# Supplementary Note: Residue-Level Changes in a Minibinder Against a Bacterial FG-GAP Repeat Protein

## The target and its site

The target was an FG-GAP repeat protein from Bacteria, and the chain shown may be one domain of a longer protein. FG-GAP repeats are best known as building units of beta-propeller folds.

Target sequence: MANRDKGQNFIYLNNGNLEFAKKVPFGSGNDETRSIAIADMNKDGIKDIVTANIREANVIYFGDEKLTFIEKKIFDNSASSSYSLAVGDLNGDGTFDIAVGNSGEANKVFLNQQEGKSWKEIQLGKYELYTYDIIISDINGDNRLDIIESNSDDMNYYYFNMEKTKK

The binder was a minibinder of 64 residues.

Starting binder sequence: GLYEDEYFIQVAADDIRIYEEDDLIIVEFFDRDDRSFYRLRFDKDTGLRDYEVIDRDGNLYRYR

Predicted starting complex, target first:
């Protein structure tokens, strides 16, 4: 669960019994995290935690067999006020990419390079909007993932993925 | 309006509706007065086929 104010983040694990949850800490203990996503970002078969933070770096915490979440990667060191994020394979290369919704700064996509080892930043639009939600989904059924931005006091922005040859 | 770069076609709108017309997927965009101003027409297999724009004067344009 994301934490609006600075504090210790936790993830709750279901052990296959709906009456029991294991509470596991992650992060620095003083993060201002607004959104998280759970996905296998480095293709090791174990779910990872992707975080969007306010005026701090955005960080992936990698799962291990003991689910300690100690290993991490900063994928966005801009220190933007990041209110939302989504994950999905935006370029069809079999790895998960990240979209980040920012407040007062341009939104971004981070394309996964080398199975989570490096990230290519792409700016979405040129507007400094207050984006409170960002979604990755196949809006039009063409089997390419698209992006929806929900903005405060402005229109929604819809980004339809184009299959283009890049040179 | 409609904006395109090397990765995405971008449209700003207050609402959308998605439906099929013939064998195409139509994404129709609406302003806050429920006026339709763009329709994107997608082929399920090949992607965007064309789009239609209705300007403020009511003129209809189709682009390939």
């Amino acid at each position: 669960m994301a934490n609006r104010d600075k504090g210790q983040n936790f993830i709750y694990l279901n052990n296959g019994n709906l009456e029991f949850a294991k509470k596991v800490p992650f992060g620095s203990g003083n993060d201002e995290t607004r959104s998280i996503a759970i996905a296998d970002m480095n293709k090791d078969g174990i779910k990872d935690i992707v975080t969007a933070n306010i005026r701090e770096a955005n960080v992936i915490y990698f799962g291990d067999e003991k689910l300690t979440f100690i290993e991490k990667k900063i994928f966005d060191n801009s220190a933007s006020s990041s209110y939302s994020l989504a994950v999905g394979d935006l370029n069809g290369d079999g790895t998960f990419d990240i979209a980040v919704g920012n407040s007062g700064e341009a939104n971004k996509v981070f394309l996964n390079q080398q199975e989570g080892k490096s990230w290519k930043e792409i700016q979405l639009g040129k507007y400094e909007l207050y984006t409170y939600d960002i979604i990755i989904s196949d809006i039009n059924g063409d089997n390419r993932l698209d992006i929806i931005e929900s903005n405060s006091d402005d229109m929604n922005y819809y980004y339809f993925n184009m299959e283009k040859t890049k040179k | 309006g409609l904006y395109e770069d090397e990765y995405f076609i971008q449209v700003a709108a207050d609402d959308i509706r998605i439906y099929e017309e013939d064998d195409l997927i139509i994404v129709e965009f609406f302003d806050r007065d429920d006026r339709s101003f763009y329709r994107l027409r997608f082929d399920k297999d090949t992607g965007l086929r064309d789009y239609e724009v209705i300007d403020r004067d009511g003129n209809l344009y189709r682009y390939r």

Every structure and every verdict on binding in this note came from computation; nothing was measured at the bench.

The site on the target was rich in aromatic side chains. Its centre was the strand segment Y157, Y158, Y159, F160 and N161, flanked by M155 and N156 on one side and M162 on the other. Around it lay I122 and K120, the loop from L124 to Y127, and a more polar loop containing N140, D142 and R144.

In the starting model, the binder's first strand ran along this segment. Backbone hydrogen bonds joined binder I9 to target F160, binder V11 to target Y158, and binder A13 to target N156. Side chains from the same stretch of the binder covered the target's aromatic residues. Each step below was compared with the current lead, which at first was this starting binder.

## The first strand and its neighbors

Step 1 combined two replacements, I16T/V27L. Binder I16, in a loop, packed against target Y158, while V27, on the third strand, had no steady partner. The pair was predicted to be harmless, with no real change in computed binding, and the lead stayed as it was. T16 reached Y158 and F160, and L27 also met F160, but the pose shifted and binder F29 lost its contacts with those same two residues. That exchange may explain the even result, though the two replacements cannot be judged separately.

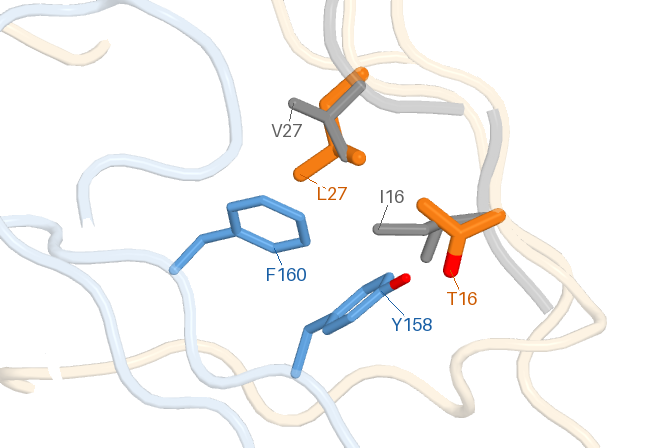
Close-up of I16T/V27L with target Y158 and F160, the old binder laid onto the new pose; old side chains are gray, new ones orange and target residues blue. These views use one predicted model apiece and draw its polar contacts as dashes; the text counts only contacts that most of the models share.

Step 2 tested V11E/D14F. V11 sat mid-strand, its backbone bonded to that of target Y158, and D14 lay in the following loop against target M155. The double replacement was computed to be unfavorable and was not kept. The model no longer placed the binder reliably, so there were no new contacts to read. A negative charge at position 11, close to an aromatic surface, is one possible cause, but D14F came with it and the blame cannot be divided.

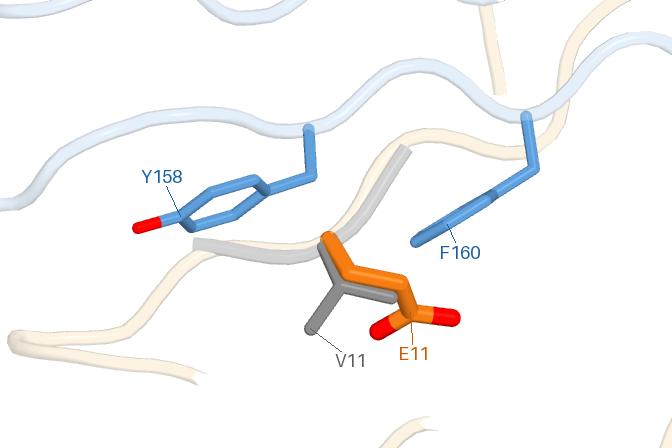
Close-up of V11E near target Y158 and F160.

Step 3 paired F8M with A12M. F8 had one of the broadest contacts in the binder, touching target L124, I147, Y159, F160 and N161; A12 was a small residue against M155 and Y157. Computed binding went down, and the lead was unchanged. Again the predicted placement was too uncertain to give contacts. The step removed an aromatic ring at position 8 and added bulk at position 12, and either could have mattered.

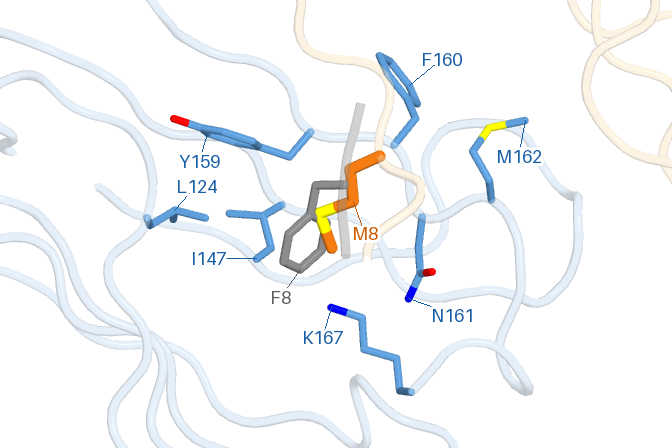
Close-up of F8M with surrounding target residues, including L124, I147, Y159 and F160.

Step 4 was a single replacement, Q10H. Q10 packed against target Y157 and Y159 and also formed a hydrogen bond with Y159. The histidine was predicted to be harmful, so Q10 remained in the lead. No dependable pose came out of the model. Perhaps the stiffer ring suited the space between the tyrosines less well than a flexible chain did, but without contacts this is only an inference.

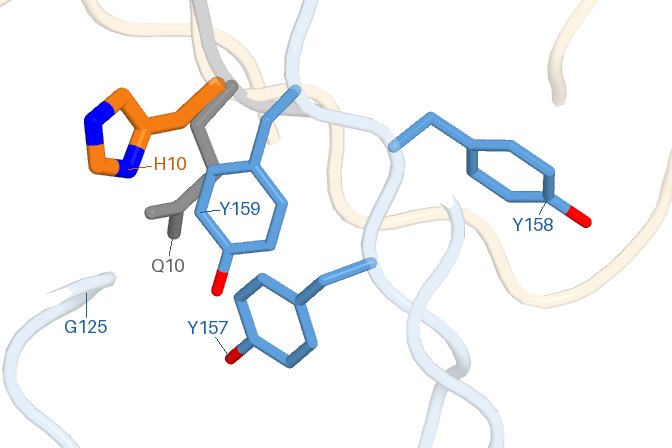
Close-up of Q10H with target G125, Y157, Y158 and Y159.

## The fourth strand, facing N140

Step 5 replaced F42 with isoleucine (F42I). F42, on the fourth strand, made only a slight contact with target N140. The change was predicted to be harmless and left the lead in place. I42 had no steady partner on the target, and binder F8 no longer met F160. Since F42 had contributed little direct contact, its loss may have cost little.

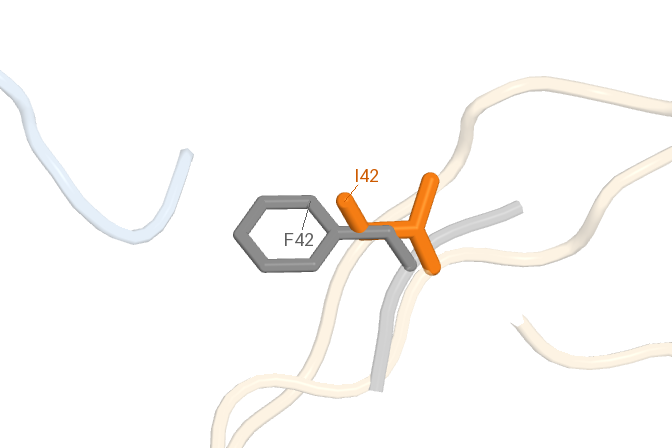
Close-up of F42I, the old binder laid onto the new pose, with no target residue near enough to be drawn.

Step 6 placed leucine at the same position (F42L), against the same slight contact with N140. This time computed binding fell, and F42 was retained. The binder could not be positioned with confidence. Leucine and isoleucine are alike in size and polarity, so simple chemistry does not explain why they were scored apart.

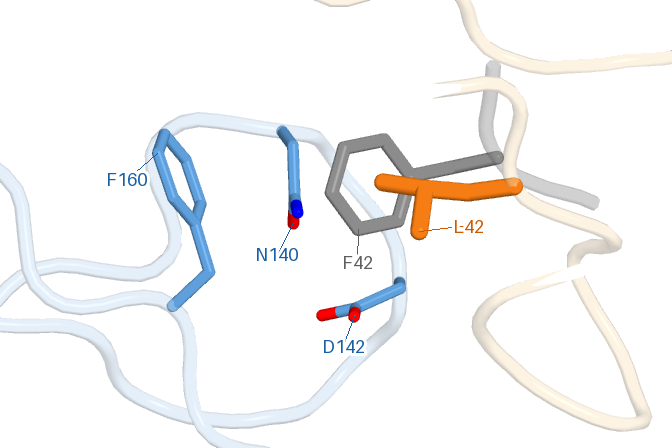
Close-up of F42L with target N140, D142 and F160.

## The loop after the first strand

Step 7 was D14Q. D14 packed against target M155. The replacement was computed to be neither favorable nor unfavorable, and the lead did not change. Q14 had only light contact with M155, N156 and Y158. Elsewhere, binder E4 gained M162 and I25 gained D142, while F8 lost F160. Removing the negative charge seems to have made little difference here.

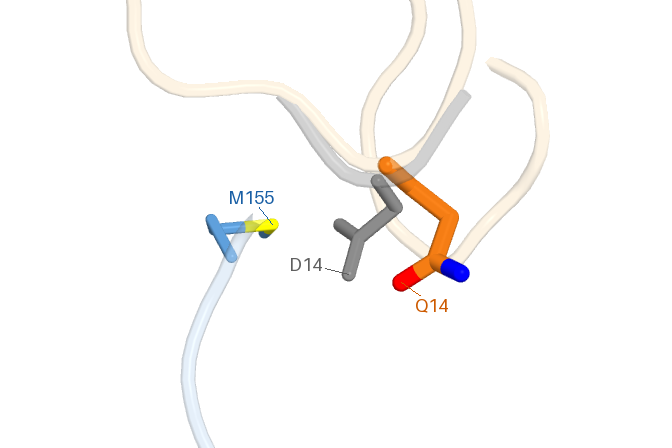
Close-up of D14Q beside target M155.

Step 8 changed the same D14, with the same M155 contact, to asparagine (D14N). It too was predicted to be harmless, and the lead carried on as before. The backbone of N14 formed a hydrogen bond to target N156, in place of the packing on M155, and F8 again lost F160. One contact given up for another may account for the level result.

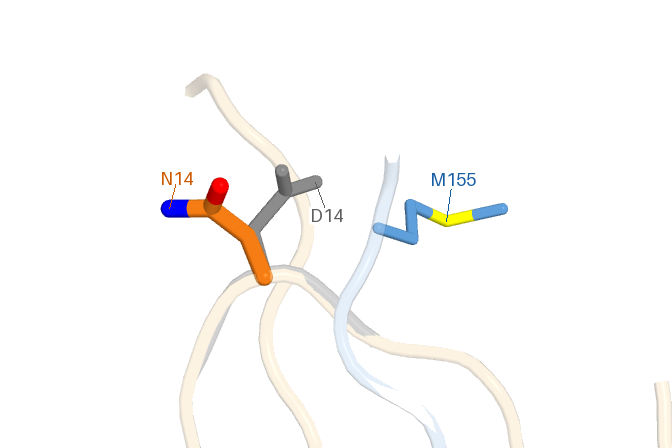
Close-up of D14N beside target M155.

## The tyrosine pair and the R144 loop

Step 9 joined Q10M with T46I. Q10 still had its packing against target Y157 and Y159 and its hydrogen bond to Y159; T46, on the fifth strand, had no steady contact. Together they were computed to be strongly favorable, and both were carried forward in a new lead. M10 gave up the hydrogen bond but packed against Y127, Y157 and Y159, and the backbone of I46 bonded to R144. Binder Y3 also gained K126, I9 gained F160 and L48 gained M162. A flexible, nonpolar methionine plausibly suits a cluster of tyrosines, but T46I was never tested apart from it, so the large gain belongs to the pair.

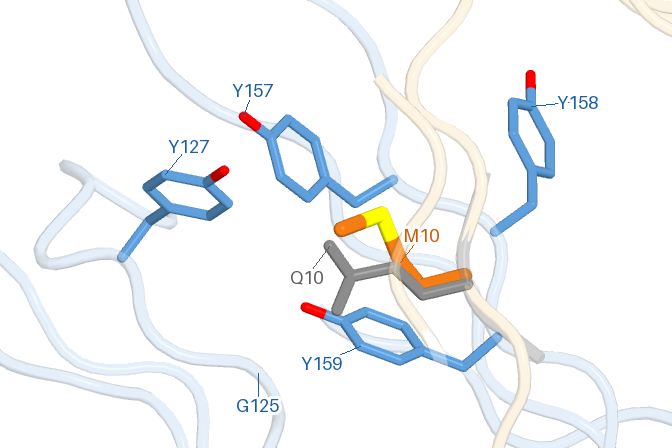
Close-up of Q10M with target G125, Y127, Y157, Y158 and Y159.

## The strand end, the D142 loop and the F160 surface

Step 10 made A13V in the new lead. A13 met the target through a backbone hydrogen bond with N156. The replacement was predicted to be harmful and was dropped. V13 kept that bond and packed against N156, Y157 and Y158; E4, Y7 and F8 also gained contacts. In return, F8 and I9 both lost F160, and I18 lost I139. The added bulk may have disturbed the neighboring contacts more than it helped locally.

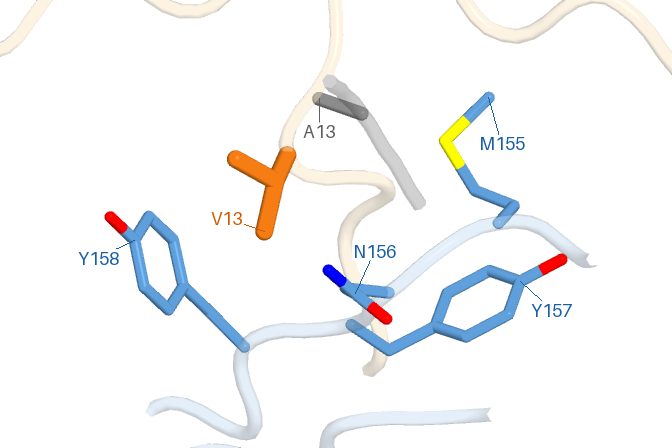
Close-up of A13V with target M155, N156, Y157 and Y158.

Step 11 was K44E. K44, in a loop, lightly touched target D142 and T165. Computed binding went down, and K44 stayed. E44 formed a hydrogen bond with N143, and its backbone formed another with R144, yet Y3 lost K126 and both F8 and I9 lost F160. The likeliest reason is charge: the step exchanged a positive side chain for a negative one close to the acidic D142.

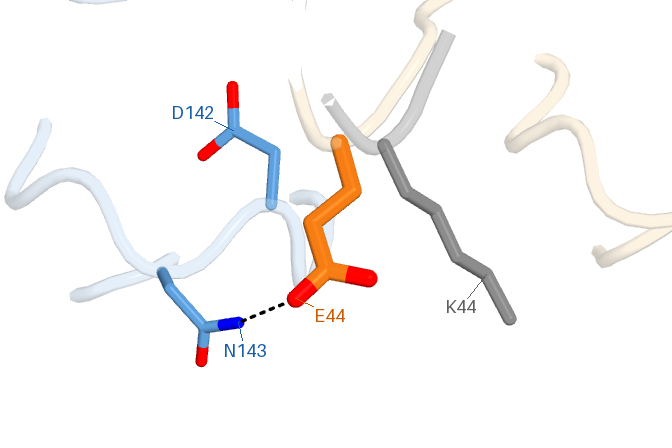
Close-up of K44E with target D142 and N143.

Step 12 replaced L40, a fourth-strand residue packed against target F160, with methionine (L40M). This was computed to be unfavorable, and the lead kept its leucine. M40 still packed against F160. V27 gained N140, whereas Y3 lost K126 and F8 lost F160. The local contact was unchanged, so the contacts offer no clear explanation.

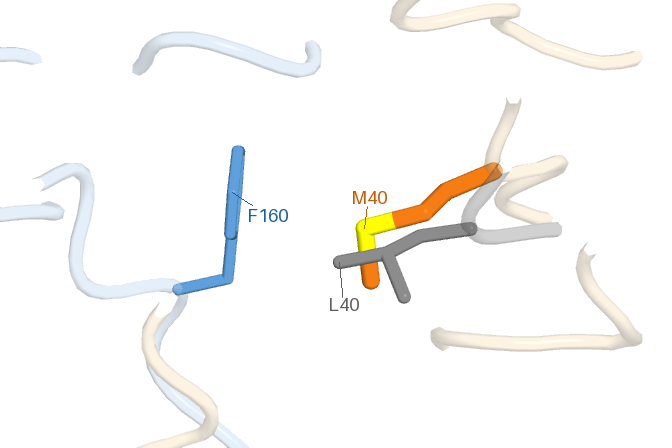
Close-up of L40M beside target F160.

Step 13 brought together I9M and D14L. I9 shared a backbone hydrogen bond with target F160 and packed against F160 and M162; D14 lay against M155. The combination was predicted to be harmful, and neither change was kept. M9 preserved all of the old contacts at its position. L14 exchanged its packing on M155 for a backbone hydrogen bond to N156, while F8 lost F160, A12 lost M155 and L48 lost M162. The model shows fewer nonpolar contacts overall, but does not say which replacement was responsible.

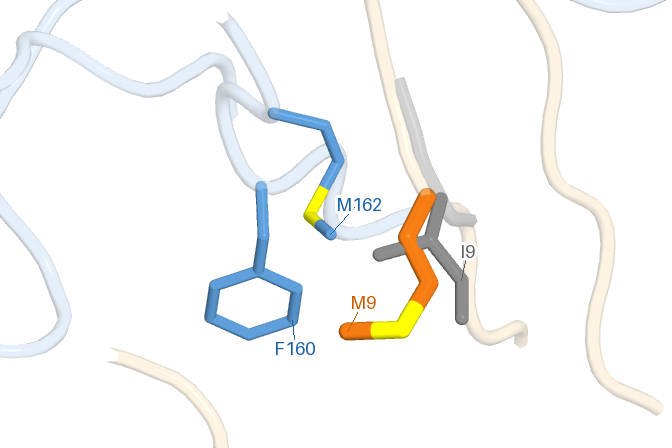
Close-up of I9M with target F160 and M162.

## The M155 end of the strand

Step 14 was A12P. A12 packed against target M155 and Y157 through its small side chain. Computed binding went up, and P12 became part of the current lead. The proline touched the same two residues. Farther away, E6 formed a salt bridge with K120, E4 met M162 and Y7 met N91, while Y7 lost its hydrogen bond to K120, F8 lost F160 and I18 lost I139. A compact, nonpolar residue appears to suit this spot, although much of the visible change lay elsewhere.

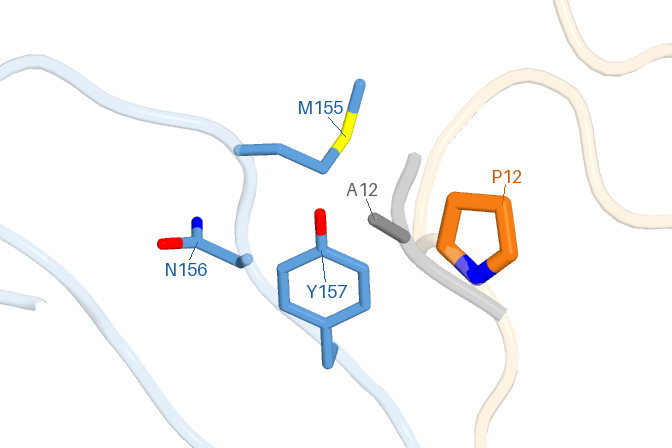
Close-up of A12P with target M155, N156 and Y157.

Step 15 was I16M. In the lead, I16 packed against target Y158 and F160. The methionine was computed to be unfavorable, and isoleucine was retained. M16 reached the same two residues, and the only other recorded difference was that I9 lost F160. That is a thin basis for an explanation, and the cause remains open.

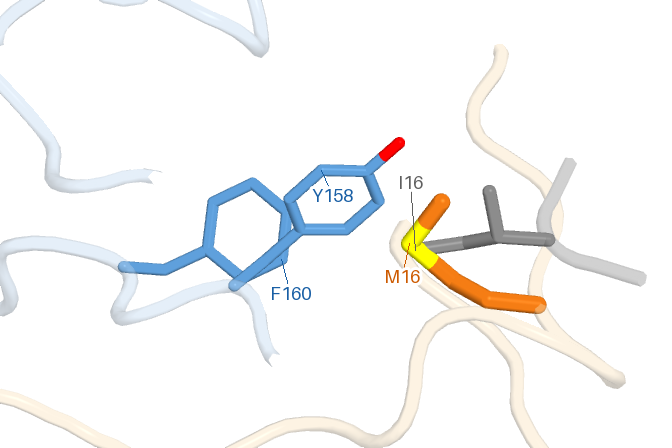
Close-up of I16M with target Y158 and F160.

## The N-terminal loop over I122

Step 16 was D5N. D5, in the loop before the first strand, packed against target I122. The replacement was predicted to be helpful and entered the lead. N5 kept I122, and its side chain added hydrogen bonds to the backbone of Q123 and L124. A neutral amide probably suited this stretch of backbone better than a negatively charged group, and no other replacement was made alongside it.

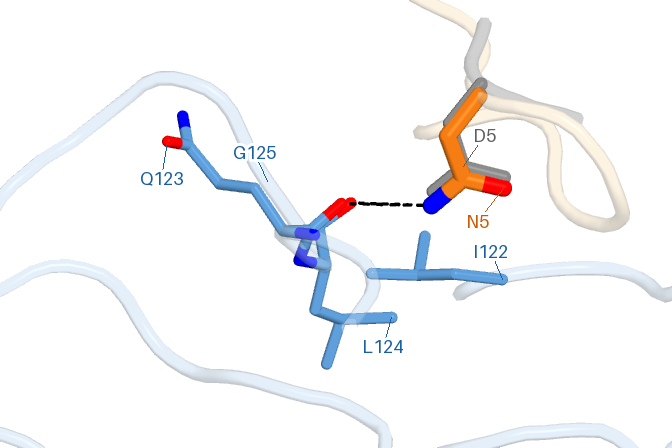
Close-up of D5N with target I122, Q123, L124 and G125.

## The M155 end revisited

Step 17 was P12F, at the position where proline lay against target M155 and Y157. Computed binding dropped sharply, and proline stayed. The model gave no trustworthy placement for the binder. The large aromatic ring was probably too bulky for a place that had accepted alanine and proline.

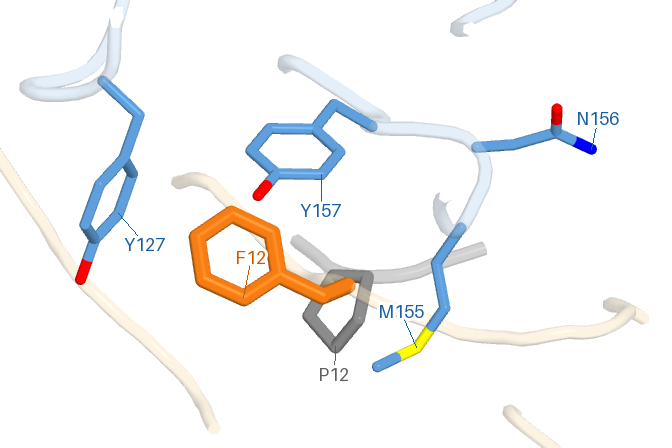
Close-up of P12F with target Y127, M155, N156 and Y157.

Step 18 was D14E, with D14 still packed against target M155. It was predicted to be harmless, and the lead was not altered. E14 packed against the same methionine. The two side chains carry the same charge and differ only modestly in size, which fits the flat result.

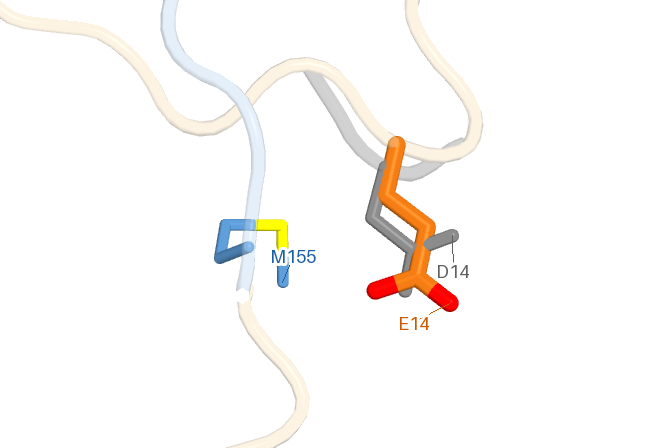
Close-up of D14E beside target M155.

## The final complex

The best design was the lead set at step 16. It carried D5N, Q10M, A12P and T46I, and was computed to be far more favorable than the starting binder.

Final binder sequence: GLYENEYFIMVPADDIRIYEEDDLIIVEFFDRDDRSFYRLRFDKDIGLRDYEVIDRDGNLYRYR

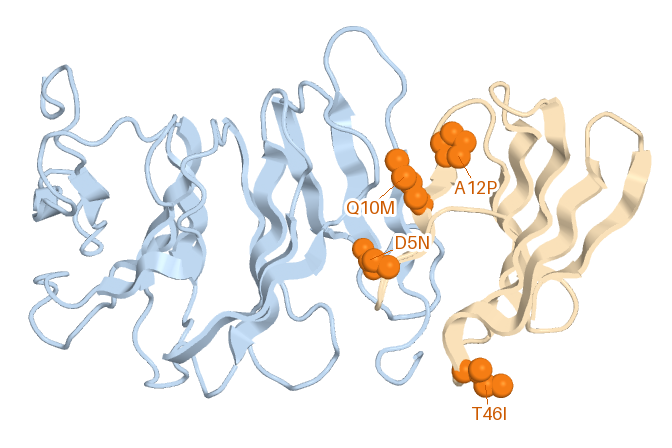
The whole final complex, with the target pale blue, the binder pale orange and the side chains that differ from the start shown as orange spheres.

## What this target wants from a binder

The predictions favor a strand laid along target residues N156 to F160, held by backbone hydrogen bonds from binder positions 9, 11 and 13. Between these, position 10 faces the tyrosines and is best served by a flexible, nonpolar chain such as methionine, with the reservation that it arrived together with T46I; histidine was unfavorable there. Position 12 calls for something compact: proline improved on alanine, phenylalanine was strongly unfavorable, and methionine failed in company with F8M. At position 13, alanine was preferred to valine.

Around the strand, F8 offers a broad aromatic contact worth keeping, though its only replacement was tested alongside another. Leucine at position 40 and isoleucine at 16 were each preferred to methionine. Position 5 favors a neutral side chain that can hydrogen-bond to the target's backbone, as asparagine did. Near D142, a positive charge at position 44 is the safer choice, and a negative one is to be avoided.

Position 14 is forgiving toward polar residues, since glutamine, asparagine and glutamate all left computed binding level; phenylalanine and leucine appeared there only in unfavorable pairs. Position 42 gives no simple rule. Above all, the predictions advise against bulk where the strand meets M155, and against judging a replacement by its local contacts alone: several kept or even added contacts and were still computed to be unfavorable.